Nanobody variants against an ArsR/SmtB family transcription factor

The target is an ArsR/SmtB family transcription factor from Pseudonocardia nigra.

Target sequence: MGGRDVEKVFAALGDSTRLKLLRYVLHEEHSVSRCTEYVGLSQGAVSKQLTALARAGVLVRRRANRRTYYRVAEPEVLERMLADAESFLPRTPE

Starting nanobody, numbered sequentially along the chain: EVQLVESGGGVVQPGGSLRLSCVASRIIVGDRWMAWYRQTPGNQRDWLATIIRSGSIDYADSVKGRFTVSRDNAKNTVYLQMNSLRPEDTALYYCRDLRTGYWGQGTLVTVSS

Predicted starting complex, target first:
Amino acid sequence: MGGRDVEKVFAALGDSTRLKLLRYVLHEEHSVSRCTEYVGLSQGAVSKQLTALARAGVLVRRRANRRTYYRVAEPEVLERMLADAESFLPRTPE
Amino acid sequence: EVQLVESGGGVVQPGGSLRLSCVASRIIVGDRWMAWYRQTPGNQRDWLATIIRSGSIDYADSVKGRFTVSRDNAKNTVYLQMNSLRPEDTALYYCRDLRTGYWGQGTLVTVSS
């Protein structure tokens, strides 16, 4: 898998649950329990997704007082990436 | 040269409500990630909520359940409905177009007893 670091980042973003979590932590650091409440899945499932995003370098993990917190490593970068990706989609009529 | 004009700020009692408006020009709000922020004196701007192109909305935990974002594409306007207002909600409120990063000039909300 060497030499494919950009591909790894895009692969990590290609999941609807991960995108929901990313939007939740984009502007505020949150604990695993808060992320779990937000997405409404099991804590195990959410923790797995957050760990995958951290391994891809998109999130940064912080441990404090028996709790694990996540924040986006580069929030302004990720925000622009997500917003720009929507530009490929057809407009939704309203 | 995106323009964002916030309005609807004012003085309200604790427990009151206000509806803020952000009228945009030179962009279509329905095609953008549009966000609300607020700033108290001496502090950084705090993110409150974002509405994305699909209409999905993310809220900061501090305002979830009390604040609601909506938009009216015919008026090219994003709204922030603020309910159950508290003194700590006193701030200058900003709208932001996330693609360009442009800010409005802000509208002042004062919650005082």
């Amino acid at each position: 898998m060497g030499g494919r670091d950009v591909e790894k980042v895009f692969a990590a973003l290609g999941d609807s649950t991960r995108l929901k979590l990313l939007r939740y932590v984009l502007h505020e650091e949150h604990s695993v329990s808060r992320c779990t409440e937000y997405v409404g899945l099991s804590q195990g499932a959410v923790s797995k997704q957050l760990t995958a995003l951290a391994r891809a370098g998109v999130l940064v993990r912080r441990r404090a007082n028996r709790r694990t917190y996540y924040r986006v490593a580069e929030p302004e970068v990720l925000e622009r990436m997500l917003a720009d990706a929507e530009s490929f989609l057809p407009r939704t009529p309203e | 040269e995106v323009q964002l004009v916030e309005s609807g700020g004012g003085v309200v009692q604790p427990g009151g409500s206000l509806r803020l408006s952000c009228v945009a020009s030179r962009i279509i709000v329905g095609d953008r990630w549009m966000a609300w922020y607020r700033q108290t004196p001496g502090n950084q701007r705090d993110w409150l909520a974002t509405i994305i192109r699909s209409g999905s909305i993310d809220y900061a935990d501090s305002v979830k359940g009390r604040f609601t974002v909506s938009r009216d594409n015919a008026k090219n306007t994003v709204y922030l409905q603020m309910n159950s207002l508290r003194p700590e909600d006193t701030a200058l409120y900003y709208c932001r177009d996330l693609r360009t990063g442009y800010w409005g000039q802000g509208t002042l909300v004062t919650v005082s007893s």

All structures and binding effects described here are computed, and none has been measured.

The first variant edits the binder with W33V, R53Y and D58Q, a predicted loss against the starting design, which serves as the reference until a variant improves on it. In the reference, W33 in CDR1 lies against target helix residues E79, L82 and A83 and hydrogen-bonds to E86. In CDR2, R53 hydrogen-bonds to the target backbone at E86 and L89, while D58 forms a salt bridge with target R23 and a hydrogen bond with Y38. The variant cannot be placed reliably on the target, so its contacts are unknown.

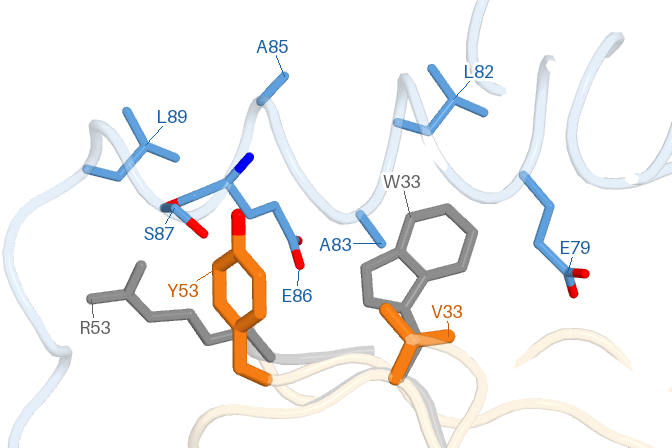
R53Y and W33V laid onto the reference pose near target E79, L82, E86 and L89, with old side chains gray, new ones orange and target residues blue. Each close-up shows one of several predicted models, with close polar atoms joined by dashes; the text follows the consensus of the predictions, so the two can differ.

R53K alone is expected to hurt binding. Arginine reaches the target backbone where the helix gives way to a loop, and rests against E86 and R91; lysine yields no dependable pose. Since the charge is kept, the likely need is for arginine's flat guanidinium group, which can donate hydrogen bonds across a wider span.

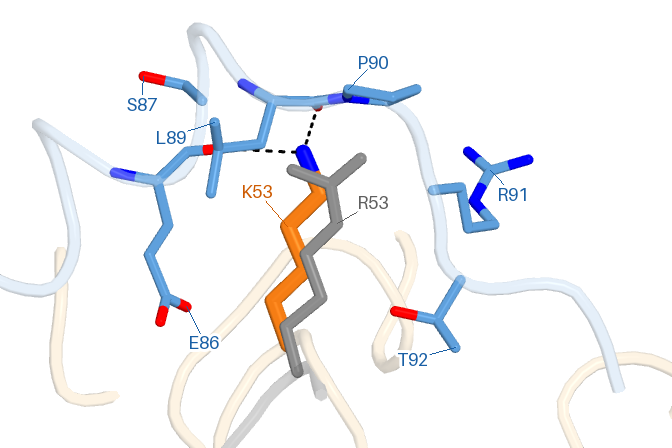
R53K beside target E86, L89 and R91.

With W33L, I52D and I57F, predicted binding is reduced. In the reference, binder I52 rests on target R23, which I57 only grazes. The new arrangement is uncertain, but leucine cannot supply the hydrogen bond of W33, and an aspartate at 52 may be repelled by target E86.

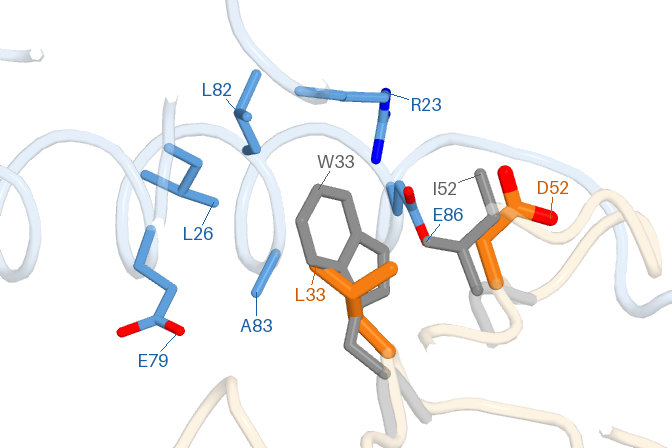
W33L and I52D near target R23, E79, L82 and E86.

The combination of D31N, R53F and R99P is predicted to be damaging. It removes the charge that pairs binder D31 with target R91, along with the hydrogen-bonding side chain of R53; binder R99 only brushes target D84 and S87. No trustworthy complex emerges, and the effects cannot be separated.

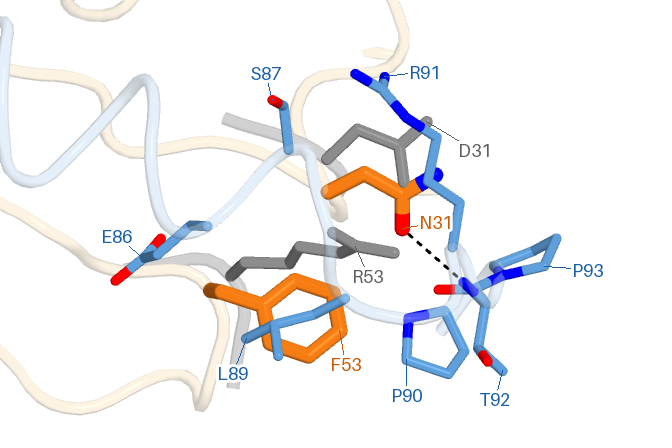
R53F and D31N near target E86, L89 and R91.

D31Y, R53H and D58Y give a predicted loss. Rings replace the aspartates that pair with target R91 and R23, and histidine is probably too short to reach the target backbone as arginine does. Where the rings would sit is unresolved.

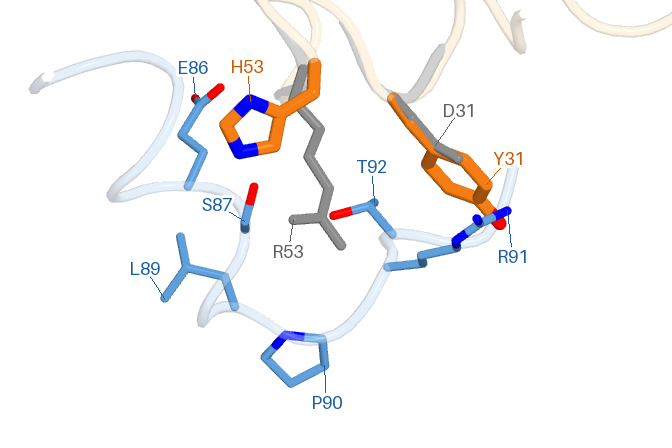
R53H and D31Y laid onto the reference pose beside target E86, L89 and R91.

Predicted binding falls with W33E, D58Y and R99N. The variant has no settled position, but a glutamate at 33 would face target E79 and E86 with like charge, and a tyrosine at 58 cannot keep the salt bridge to target R23.

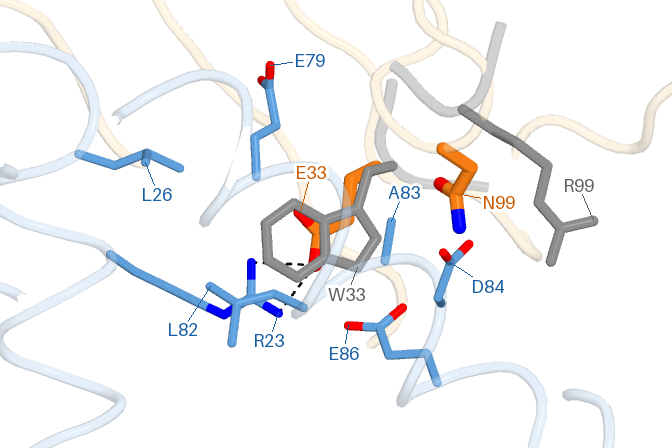
W33E and R99N near target E79, A83, D84 and E86.

Together, D31G, T50D and I52P are expected to hurt. Glycine gives up the salt bridge to target R91, aspartate adds charge where binder T50 lightly meets target H27, and proline may distort CDR2 beside target R23. These remain possibilities, as the modelled complex is unreliable.

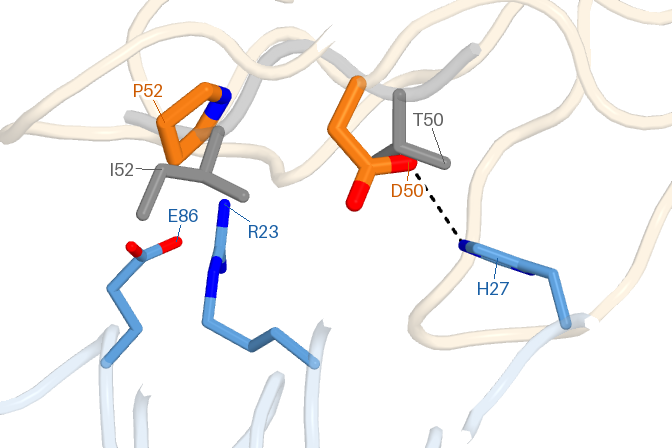
I52P and T50D near target R23, H27 and E86.

S54L brings a large predicted gain and becomes the reference. Serine at this CDR2 position hardly reaches target E86, whereas leucine nestles against E86, L89 and R91 and hydrogen-bonds to E86 through its backbone. Binder I52 now touches target E86 too, and R53 forms a salt bridge with it, although R53 stops resting on target R91 and binder N73 loses its hydrogen bond to target E94. Leucine probably steadies the loop by covering L89 and the nonpolar parts of its charged neighbours.

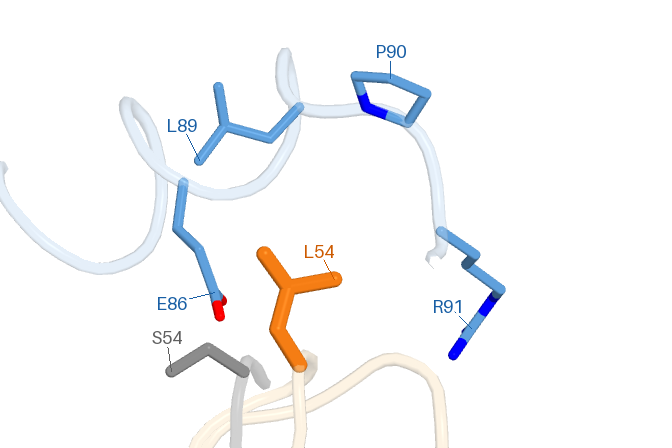
S54L beside target E86, L89, P90 and R91.

Adding D31P, R53H and L98Y causes a large predicted loss. In the reference, D31 pairs with target R91, R53 grips target E86 and L89, and L98 in CDR3 leans on target E79. Disturbing both ends of this stretch may be too much, though there is no credible pose to confirm it.

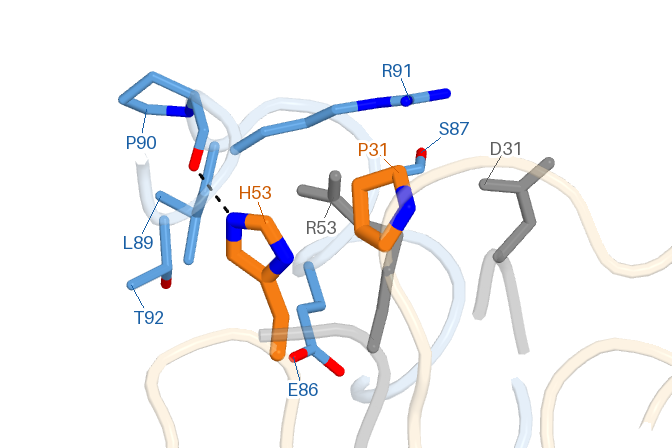
R53H and D31P near target E86, L89 and R91.

I52T, R99E and T100S improve predicted binding, and all are carried forward. Isoleucine's contact with target R23 and E86 gives way to a threonine hydrogen bond to E86. Binder position 99 loses the salt bridge to target D84 that it has in the reference, position 100 has no lasting contact before or after, and R53 loses its salt bridge to target E86. A hydroxyl plausibly suits the E86 carboxylate better than a hydrocarbon does, but no variant isolates that edit.

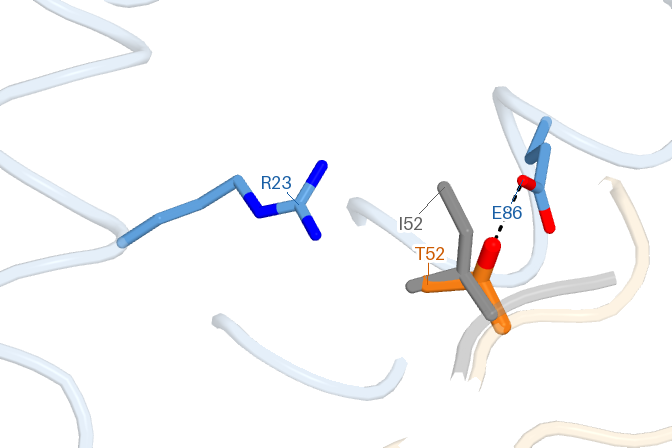
I52T with target R23 and E86.

T52W, R53K and D58Q are predicted to be very damaging. They put a bulky ring in place of the threonine bonded to target E86, repeat the lysine that was unfavourable alone, and neutralise the partner of target R23. The resulting contacts cannot be assigned.

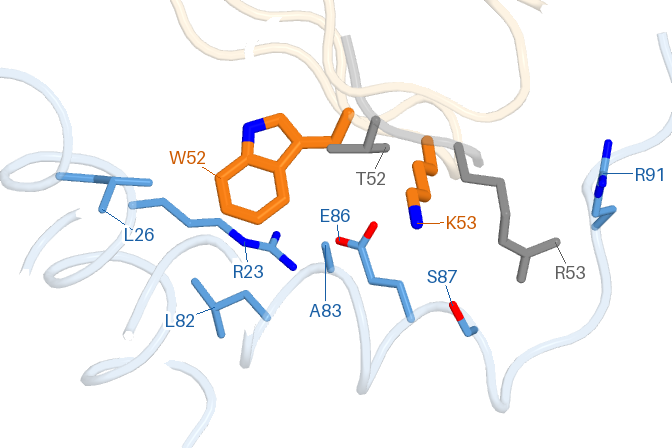
R53K and T52W near target R23, L82, E86 and R91.

With W33V, D58E and L98K, predicted binding drops sharply, and no clear binding mode remains. Valine is probably too small to cover the target helix from E79 to E86 as W33 does. Glutamate keeps the charge facing target R23 but adds length, and lysine replaces a nonpolar contact with target E79, so either could also contribute.

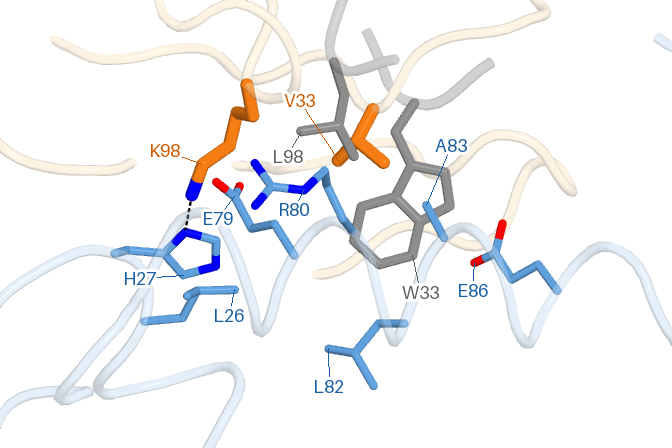
W33V and L98K near target E79, R80, L82 and E86.

S56D is a predicted loss. The serine's hydrogen bond to target R23 becomes a salt bridge, but binder T52 and the backbone of L54 both lose their hydrogen bonds to target E86. The new charge pair seems to come at the cost of how CDR2 sits on the helix.

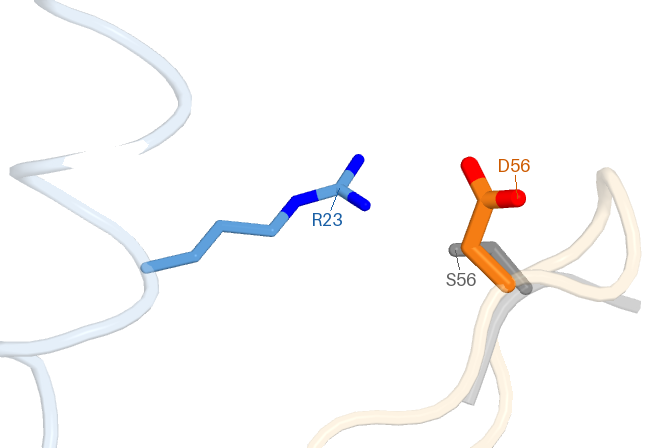
S56D beside target R23.

G30S, G55A and R96Y are predicted to be advantageous and join the reference. Binder position 30 goes from a glancing contact with target R91 to a backbone hydrogen bond. Position 55 has no persistent contact in either form, and position 96 trades a salt bridge with target E76 for a faint touch on R80. Replacing glycines may stiffen the loops, but the gain belongs to the set as a whole.

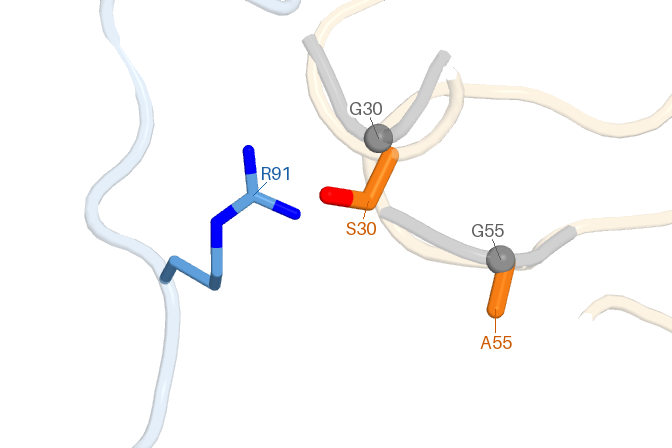
G30S and G55A with target R91.

T52Y greatly reduces predicted binding. Tyrosine lies against target R23 and gives up threonine's hydrogen bond to E86. Binder S56 also loses its hydrogen bond to R23, and D58 its close fit against it, which suggests that the ring crowds out that arginine's other partners.

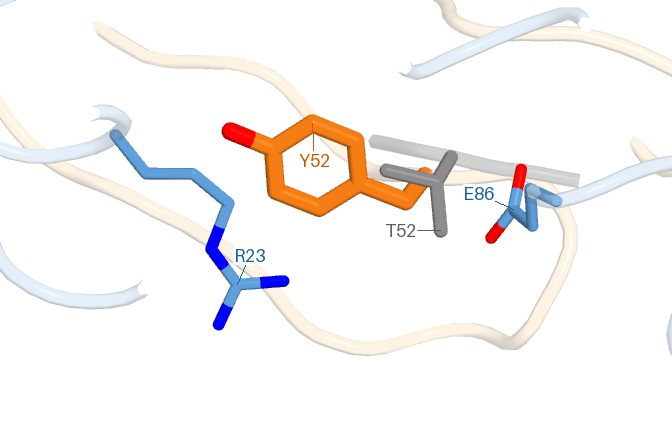
T52Y with target R23 and E86.

I28D, W33M and L54S are expected to hurt badly. Binder I28 has no stable contact to lose, but methionine lacks the ring and hydrogen-bond donor of W33, and serine undoes the leucine contact with target E86 and L89. The latter edits are the likelier causes, although the variant's placement is uncertain.

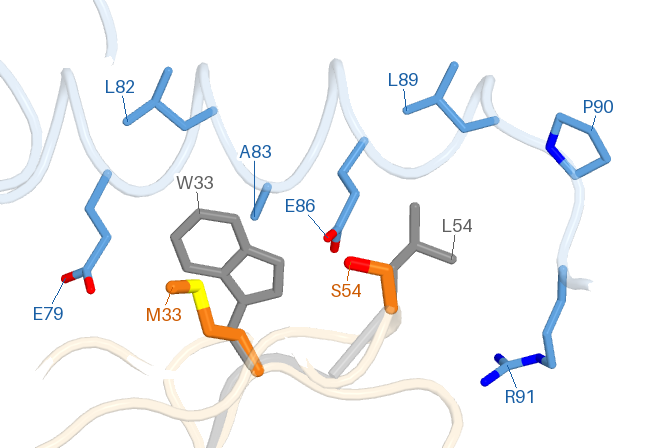
W33M and L54S laid onto the reference pose near target E79, L82, E86 and L89.

E99Q leaves predicted binding essentially unchanged, so the reference keeps E99. A backbone hydrogen bond to target R80 is replaced by a marginal contact with A83. Neither that bond nor the negative charge appears to matter much.

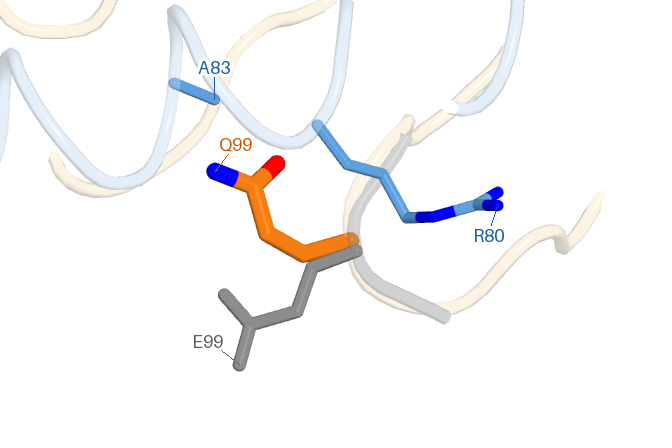
E99Q near target R80 and A83.

I57T is predicted to be tolerated, with no clear gain, and is not kept. Isoleucine only skims target R23, and threonine makes no regular contact. Binder D58 also fits less closely against R23, apparently at little cost.

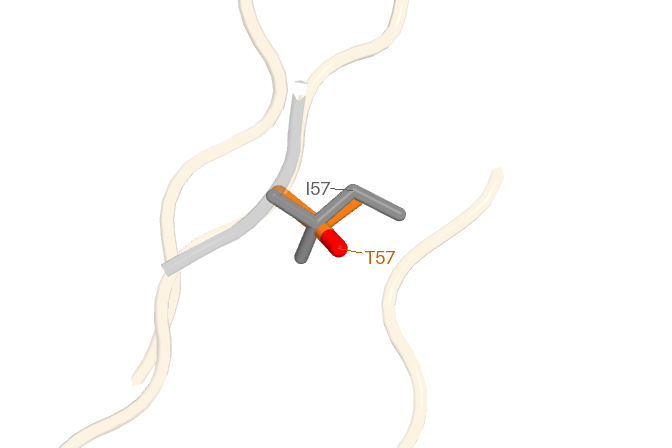
I57T, with no target residue close enough to be drawn.

T52H, R53N and L54R produce a large predicted loss. They replace the CDR2 run that hydrogen-bonds to target E86 and holds L89, and the variant cannot be positioned with confidence. Asparagine probably lacks the reach needed at 53, while arginine at 54 would bring positive charge near target R91.

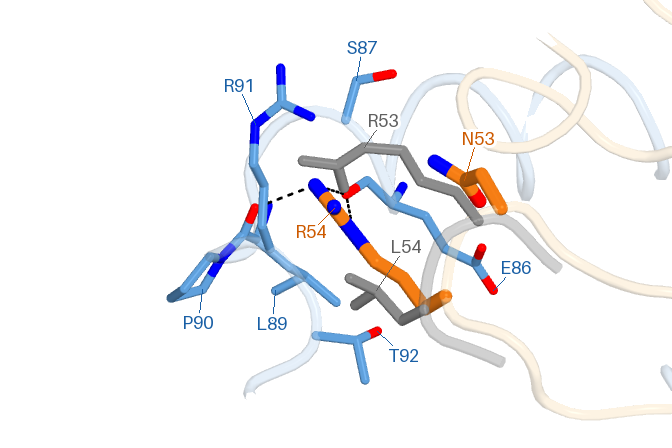
L54R and R53N near target E86, L89 and R91.

The best design overall carries G30S, I52T, S54L, G55A, R96Y, R99E and T100S, and its predicted binding is greatly improved over the start.

Final sequence: EVQLVESGGGVVQPGGSLRLSCVASRIIVSDRWMAWYRQTPGNQRDWLATITRLASIDYADSVKGRFTVSRDNAKNTVYLQMNSLRPEDTALYYCYDLESGYWGQGTLVTVSS

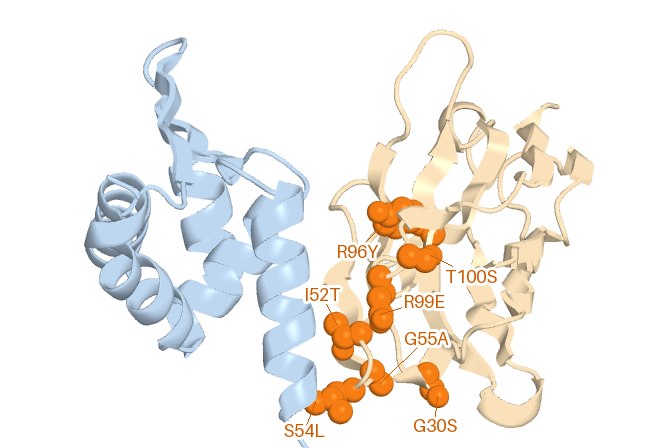
The whole final complex, with the target pale blue, the binder pale orange and side chains that differ from the start as orange spheres.

The predictions favour a binder built around target E86 and the helix and loop on either side. That means a broad aromatic hydrogen-bond donor at binder position 33 (tryptophan), a small hydroxyl side chain at 52 (threonine), arginine at 53 for the target backbone, and nonpolar leucine at 54 against target L89. Single edits support the choices at 53 and 54, while the case for W33, and for threonine over isoleucine at 52, rests on combined edits.

Around this core, the favoured designs keep acidic D31 and D58 opposite target R91 and R23, small neutral S56 beside R23, and nonpolar L98 on target E79. The framework also takes part, though it was never edited: W47 meets target H27 and E28, and D61 meets target Y24 and R34. Binder positions 57 and 99 appear to allow some freedom. The predictions argue against bulky rings at 52, smaller side chains at 33, even lysine in place of R53, and a new salt bridge at 56 that costs the hydrogen bonds to target E86.